The target is an N-acetyltransferase domain-containing protein from Gammaproteobacteria.

Target sequence: MKLVCKTERLVVRQLTLKDADFVIRLYNDESFIRNIADKNIRTSEDAEIYLTNGPLASYETYGFGLNLVSLRKTGTPIGICGVLKRPELDSPDLGYAFLPEYCNQGYATEASIGVLQHVVKALSLDTVLAVTFPSNKGSNRVLTKVGFELKGTIELYGLENNLYEYRA

Starting minibinder sequence: MTLFEQADAKIAELEPLYDRMSPAQKRNFDAMVVRYRALKGENPSEGFANPADRKAAEYSVAYFRQLLDLVKFSGSLQ

The predicted pose of the binder on its target:
Amino acid sequence: MKLVCKTERLVVRQLTLKDADFVIRLYNDESFIRNIADKNIRTSEDAEIYLTNGPLASYETYGFGLNLVSLRKTGTPIGICGVLKRPELDSPDLGYAFLPEYCNQGYATEASIGVLQHVVKALSLDTVLAVTFPSNKGSNRVLTKVGFELKGTIELYGLENNLYEYRA
Amino acid sequence: MTLFEQADAKIAELEPLYDRMSPAQKRNFDAMVVRYRALKGENPSEGFANPADRKAAEYSVAYFRQLLDLVKFSGSLQ
């Protein structure tokens, strides 16, 4: 287990293959599928392949990736949060997803602040990006609260996105 | 579609996306392609007399499907 940060209410750590059940739960939640994607991750085998080639591959290549977010008091997993390197973007970008019962409680903001502090300090990142659909008012608000600045728009995969920048 | 047809279709979609893969993903993809092609060579009729070979074919389909989704990731999390 590799710790990324602890916050007032949260523990953020790197994912492992033992987190397969939570990955299945999060990625098959109705709101995740509706708002993000159906990644067709149904079985433990699917989740292990995803973890191996997604987050674990990212940690190996870059030292960062998506992390597990858990409640500090109970150890309950509630979401994922981290930075990703995508070929379309010049710098890593922040991403997160939480189970719906843990939305609108400041957890995305809290986890994102902790992750950004970690990648700036421990991994010497100067710049982190984020992209959102302009209509996603919740995420736009979270990014503003975290300290991102809106820089304009960018086309990704045929769709317009807000482009945000966080400077260390 | 048969298991080999499914896996072949996913590999065909992945090949033009190879440059989008991270170094770790490239190594994993290359190794899995080698293993998969050996499996095909040993099972040209797709009869799978050995049950382990059928499971390996099922695993190959899942593997290339999941990798394709990761490489084609087009939306933001949030």

Nothing here is measured in a lab: every structure and every outcome is a computed prediction.

What happens with F73K, at a binder loop position where phenylalanine rests against the target's Arg86 and the backbone hydrogen-bonds to its Tyr157? Predicted affinity is lower than for the starting design, which remains the running best. The lysine keeps the backbone bond and lies against Tyr157, but leaves Arg86, and the salt bridge from binder Asp69 to target Lys39 disappears. A positive side chain is probably a poorer neighbor for arginine than an aromatic ring is.

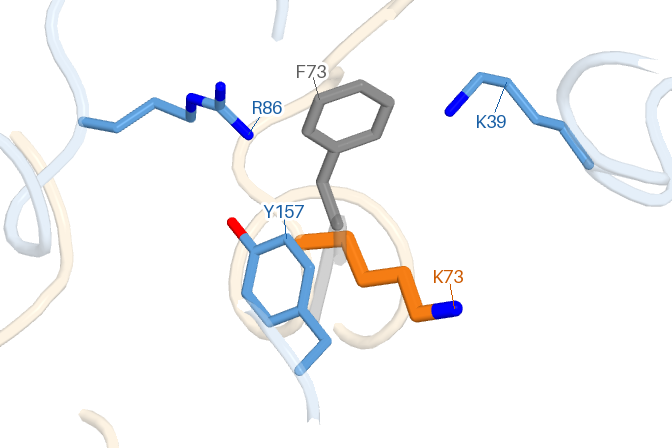
F73K, with the old side chain in gray, the new one in orange, and target Lys39, Arg86 and Tyr157 in blue. Dashes in these pictures mark polar contacts in a single prediction; the discussion ignores those that don't recur across predictions.

Gln66, in the binder's third helix, hydrogen-bonds to the backbone of target Asn40 and touches target Ile49, so what does Q66I do? Predicted binding is greatly reduced. Isoleucine contacts the target's Asp46, Ile49 and Tyr50, but its side chain cannot make a hydrogen bond. In this design, the added packing apparently does not make up for the lost polar link.

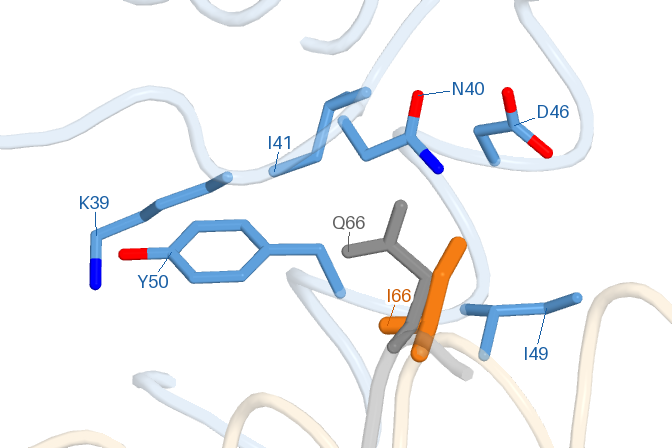
Q66I beside target Asn40, Asp46, Ile49 and Tyr50.

How about Q66Y, which offers the target's Asn40 and Ile49 a ring and a hydroxyl in place of the amide? Predicted affinity decreases sharply. Tyrosine keeps both contacts, reaches target Ile41 and hydrogen-bonds to target Asp46, while binder Arg65 loses its salt bridge to Asp46 and its packing against Asn40. The bulky ring may be gaining its contacts at its neighbor's expense.

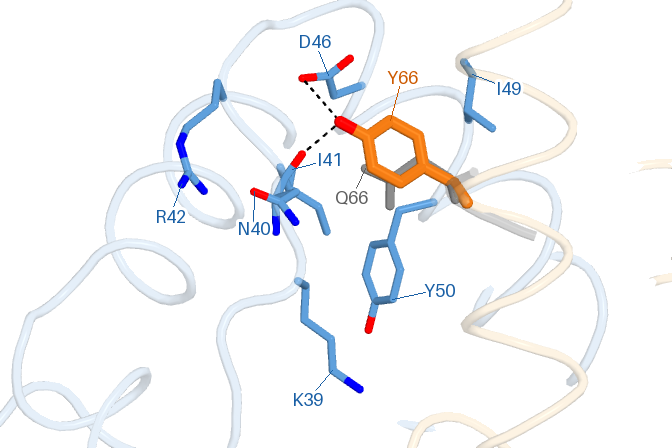
Q66Y among target Asn40, Ile41, Asp46 and Ile49.

Ser74 in the binder's loop only grazes the target's Arg86 and Tyr157; what comes of S74F? Predicted binding is essentially unchanged, and the replacement is not kept. The phenylalanine lies against both of those residues and target Pro87, so covering more surface here does not seem to be enough by itself.

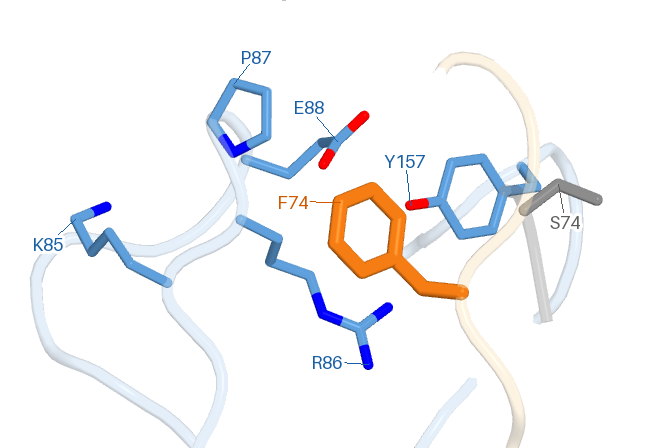
S74F near target Arg86, Pro87 and Tyr157, with the old binder laid onto the new pose.

What should we expect from R65Y, given that this third-helix arginine leans on target Asn40, bonds to its backbone and forms a salt bridge with target Asp46? The replacement is expected to hurt badly. The variant cannot be placed on the target reliably, so its contacts are unknown. A plausible reason is that neutral tyrosine cannot pair with a carboxylate and hold the backbone as the long, charged arginine does.

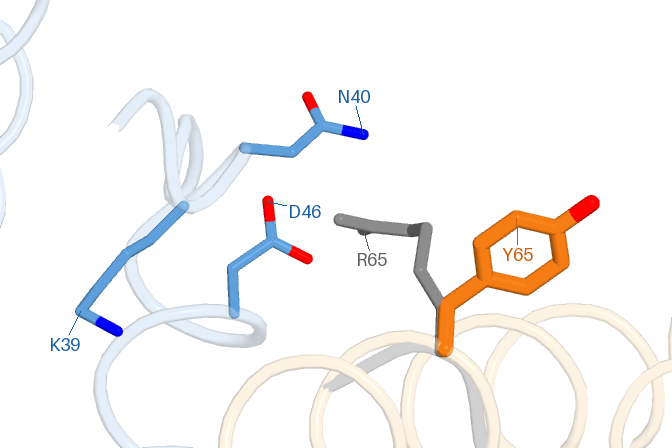
R65Y laid onto the earlier design's pose, with target Lys39, Asn40 and Asp46.

Binder Ala62, a helical turn away, makes only glancing contact with the target's Asp46 and Ile49, so how does A62Y fare? Predicted affinity is far lower, and the bound arrangement is too uncertain to read. Light contact need not mean spare room: the helix may sit too close to the target here to admit a large ring.

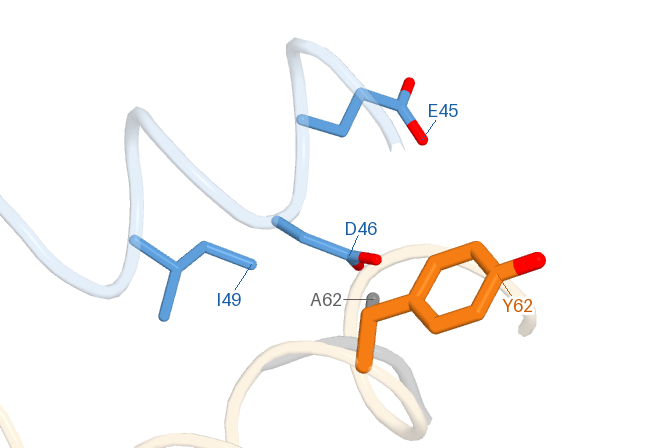
A62Y with target Glu45, Asp46 and Ile49.

What if Q66K puts a positive charge where the binder's glutamine meets target Asn40 and Ile49? Predicted binding is reduced. Lysine preserves those contacts and also touches target Asp46, but the salt bridges from binder Arg65 to Asp46 and from binder Asp69 to target Lys39 are gone. An extra charge next to Arg65 may unsettle the pairings already in place.

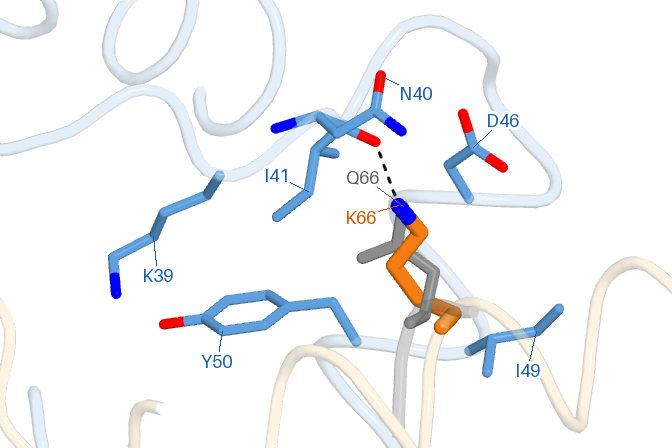
Q66K beside target Lys39, Asn40, Asp46 and Ile49.

How does the binder respond to D69W, which replaces the third-helix aspartate paired with target Lys39? Predicted affinity decreases. Tryptophan settles against the target's Ala37 and Lys39, and binder Gln66 gains a hydrogen bond to the Lys39 backbone. A complementary charge appears to be worth more beside this lysine than a broad aromatic surface.

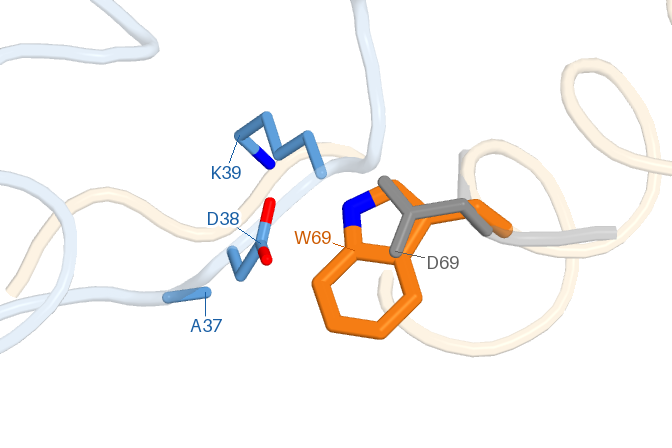
D69W with target Ala37, Asp38 and Lys39.

Tyr63, also on the binder's third helix, lies against target Ile49 and hydrogen-bonds to target Asn53; what follows from Y63I? This variant has lower predicted affinity. Isoleucine retains Ile49 but loses Asn53, and binder Gln66 shifts its hydrogen bonding from the backbone of target Asn40 to that of Asp46 and Tyr50. Tyrosine's reach and hydroxyl probably help to seat the helix.

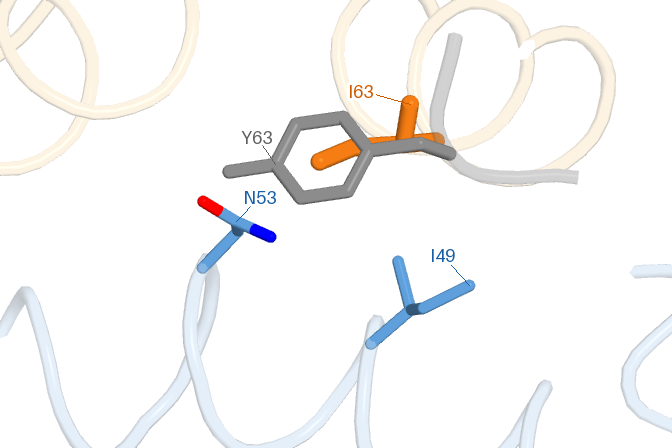
Y63I facing target Ile49 and Asn53.

Over on the binder's second helix, where Arg27 forms a salt bridge with target Glu60, what is the effect of R27V? Predicted affinity is much lower. Valine makes no lasting contact with the target. The missing bridge may contribute in this design, but valine is also branched close to the backbone and poorly suited to helices, and this variant cannot separate the two effects.

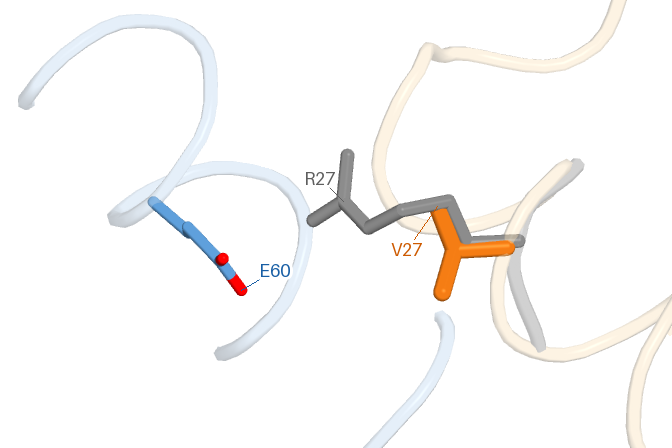
R27V and target Glu60.

Next door, binder Asn28 hydrogen-bonds to target Asn53, so what happens when N28D keeps the shape and adds a negative charge? Predicted binding is strongly reduced, and the starting design is still the running best. No dependable pose emerges to show why. One possibility is that Asn53 needs a hydrogen-bond donor here, which the amide supplies and the carboxylate cannot.

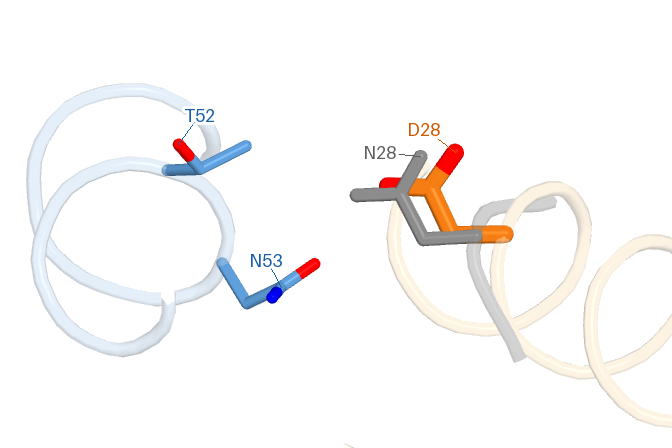
N28D with target Thr52 and Asn53.

What does S74P do at the binder loop position where serine just brushes target Arg86 and Tyr157? Predicted affinity increases, and this variant becomes the running best, so Pro74 is carried forward. The proline rests against Arg86, although binder Phe73 loses its backbone bond to Tyr157. Since phenylalanine at position 74 also reaches Arg86 without benefit, the gain may come from proline restricting the loop to a suitable shape.

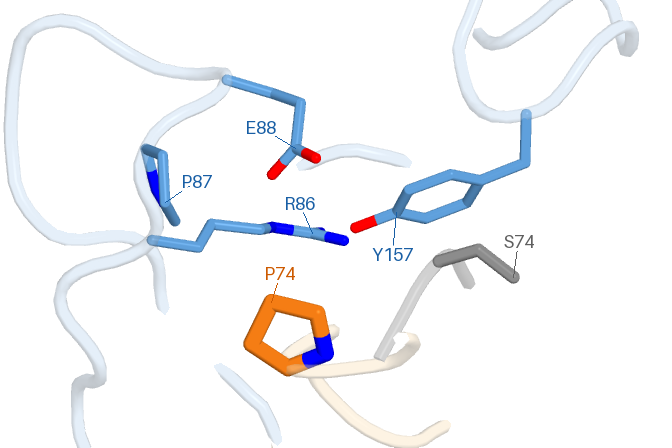
S74P near target Arg86, Pro87, Glu88 and Tyr157, with the old binder laid onto the new pose.

Leu70, on the binder's third helix, nestles against the target's Tyr50, Asn53 and Gly54; how does L70Y compare? The replacement is expected to hurt, and leucine stays. Tyrosine keeps Tyr50 and Gly54 but loses Asn53, and binder Gln78 gives up its hydrogen bond to the backbone of target Leu94. The longer, flatter side chain probably fits this stretch of target helix less well and may nudge the binder's tail.

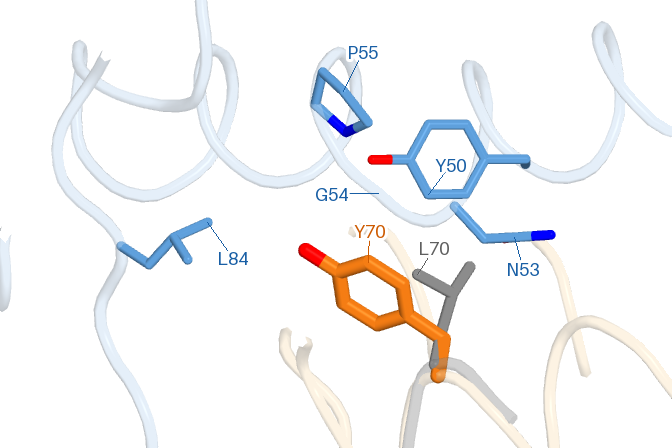
L70Y against target Tyr50, Asn53 and Gly54.

In the running best, the binder's loop residue Ser76 hydrogen-bonds to target Asp93, so what would S76N bring? Predicted affinity stays about level, and serine is retained. Asparagine loses that bond and only skims the target's Ile36 and Arg86, which suggests that the bond to Asp93 contributes little.

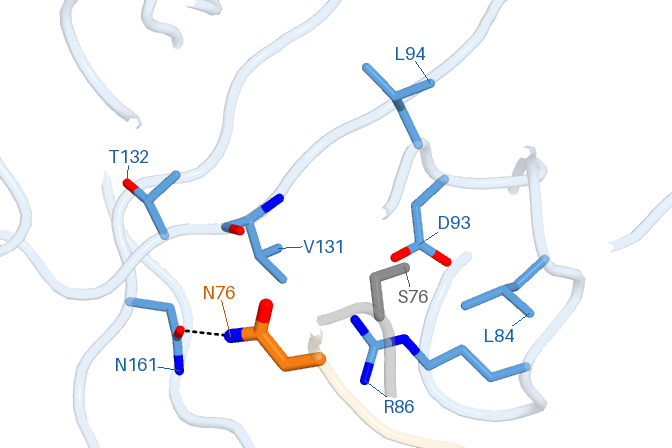
S76N with target Arg86, Asp93 and Val131.

And what of Q78V, at the binder's tip, where glutamine touches target Tyr96 and Ser139, bonds to the backbone of target Leu94, and uses its own backbone to bond with Tyr96 and target Asn136? Predicted binding is about the same, so the running best keeps its glutamine. Valine simply sits against the target's Gly95 and Tyr96. The contacts do not explain why shedding those hydrogen bonds costs so little.

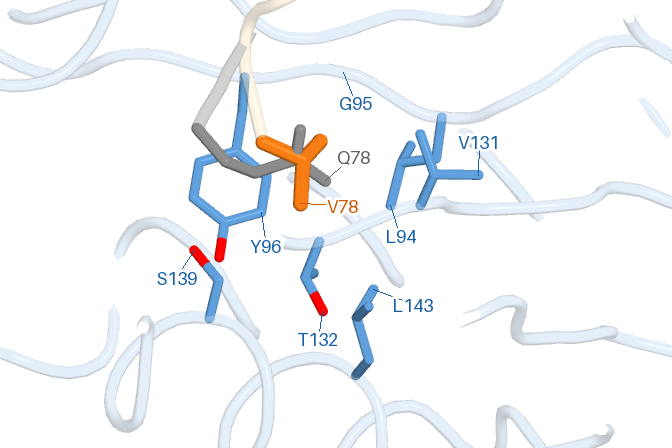
Q78V among target Leu94, Gly95, Tyr96 and Ser139.

With Pro74 in the binder, and Gln66 still bonded to the backbone of target Asn40 and touching target Ile49, how does Q66I fare? Predicted affinity is higher, and the variant with both Ile66 and Pro74 becomes the running best. Isoleucine contacts the target's Asp46, Ile49 and Tyr50, and binder Tyr63 gains packing against target Asn53.

These same contact changes accompany a large predicted loss in the starting design, so they cannot explain the reversal. The only sequence difference is Pro74. Perhaps a stiffer loop makes the link to Asn40 dispensable and lets nonpolar packing against Ile49 and Tyr50 pay off.

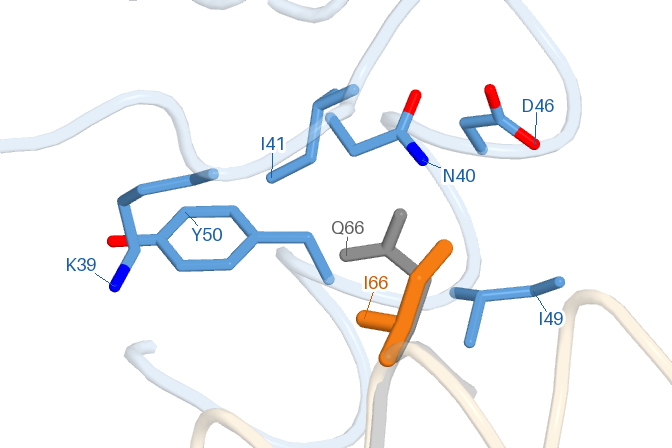
Q66I with target Lys39, Asn40, Asp46, Ile49 and Tyr50.

What happens when R27N puts a short, neutral amide in place of the binder arginine that still pairs with target Glu60? There is no appreciable change in predicted affinity, and the running best stands. Asparagine finds no steady partner on the target, so the salt bridge appears unnecessary in this design.

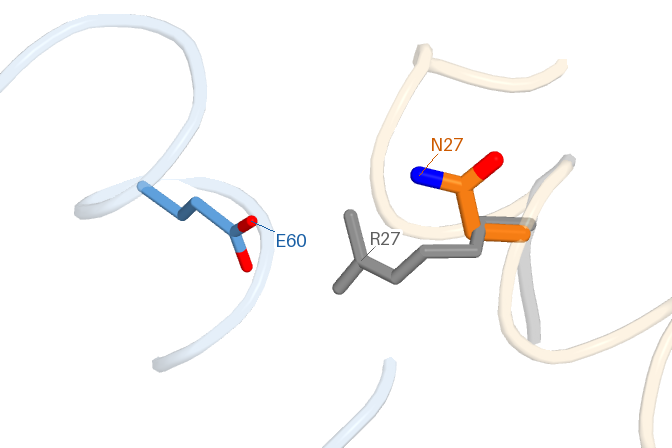
R27N and target Glu60.

How does R27M do, setting a long, nonpolar side chain where that arginine reaches target Glu60? Predicted binding is again about unchanged, and arginine is kept. Methionine, like asparagine and valine, makes no persistent target contact. The large loss with valine could therefore reflect its branched shape, or a starting design that depends more on the bridge; the backgrounds differ, so either remains possible.

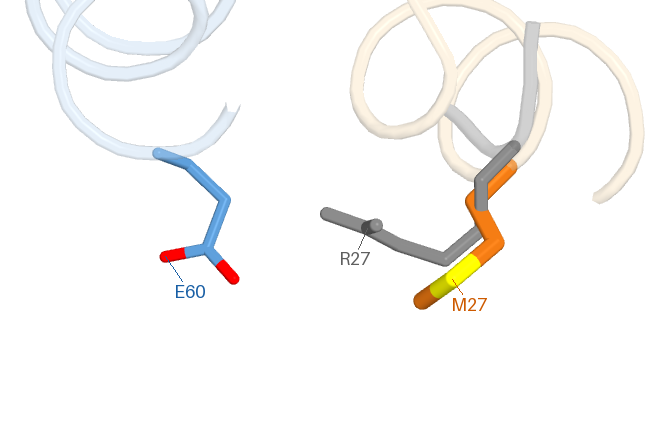
R27M and target Glu60.

The best design overall carries Q66I and S74P. Its predicted affinity is far higher than that of the start, and its interface is modelled with confidence.

Final sequence: MTLFEQADAKIAELEPLYDRMSPAQKRNFDAMVVRYRALKGENPSEGFANPADRKAAEYSVAYFRILLDLVKFPGSLQ

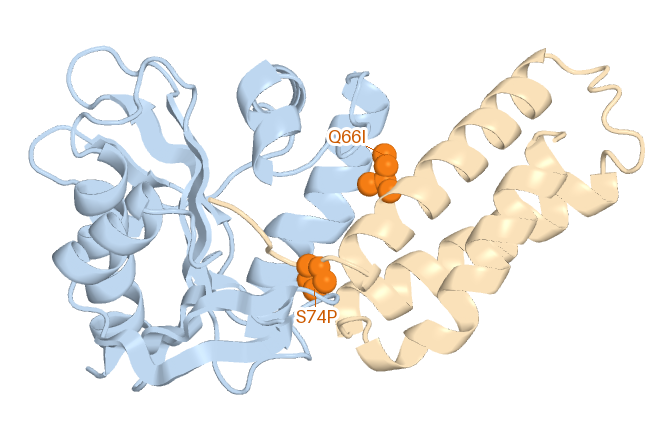
The whole final complex, with the target in pale blue, the binder in pale orange, and the side chains changed by Q66I and S74P as orange spheres.

So what does this target want from a binder? The predictions favor a helix laid along the target's Ile49, Tyr50, Asn53 and Gly54, presenting tyrosine at binder position 63, leucine at 70 and a small residue at 62. Isoleucine is favored at 66 when proline occupies 74, but strongly disfavored with serine there. Around this core, the predictions favor matched polar partners: binder Arg65 for target Asn40 and Asp46, binder Asp69 for target Lys39, and the neutral amide of binder Asn28 for target Asn53. In the binder's loop, they prefer an aromatic ring at 73 and proline at 74, near target Arg86.

Binder Leu77 sits among the target's Phe32, Leu66 and Ile80, though no variant tests it. Binder positions 76 and 78 tolerate the replacements tried, and 27 accepts asparagine or methionine in the final design. The predictions argue against tyrosine at 62, 65, 66 or 70, lysine at 66 or 73, isoleucine at 63, tryptophan at 69, aspartate at 28 and, at least in the starting design, valine at 27. They do not reward extra contact for its own sake, and a replacement's predicted effect can reverse when another part of the binder changes.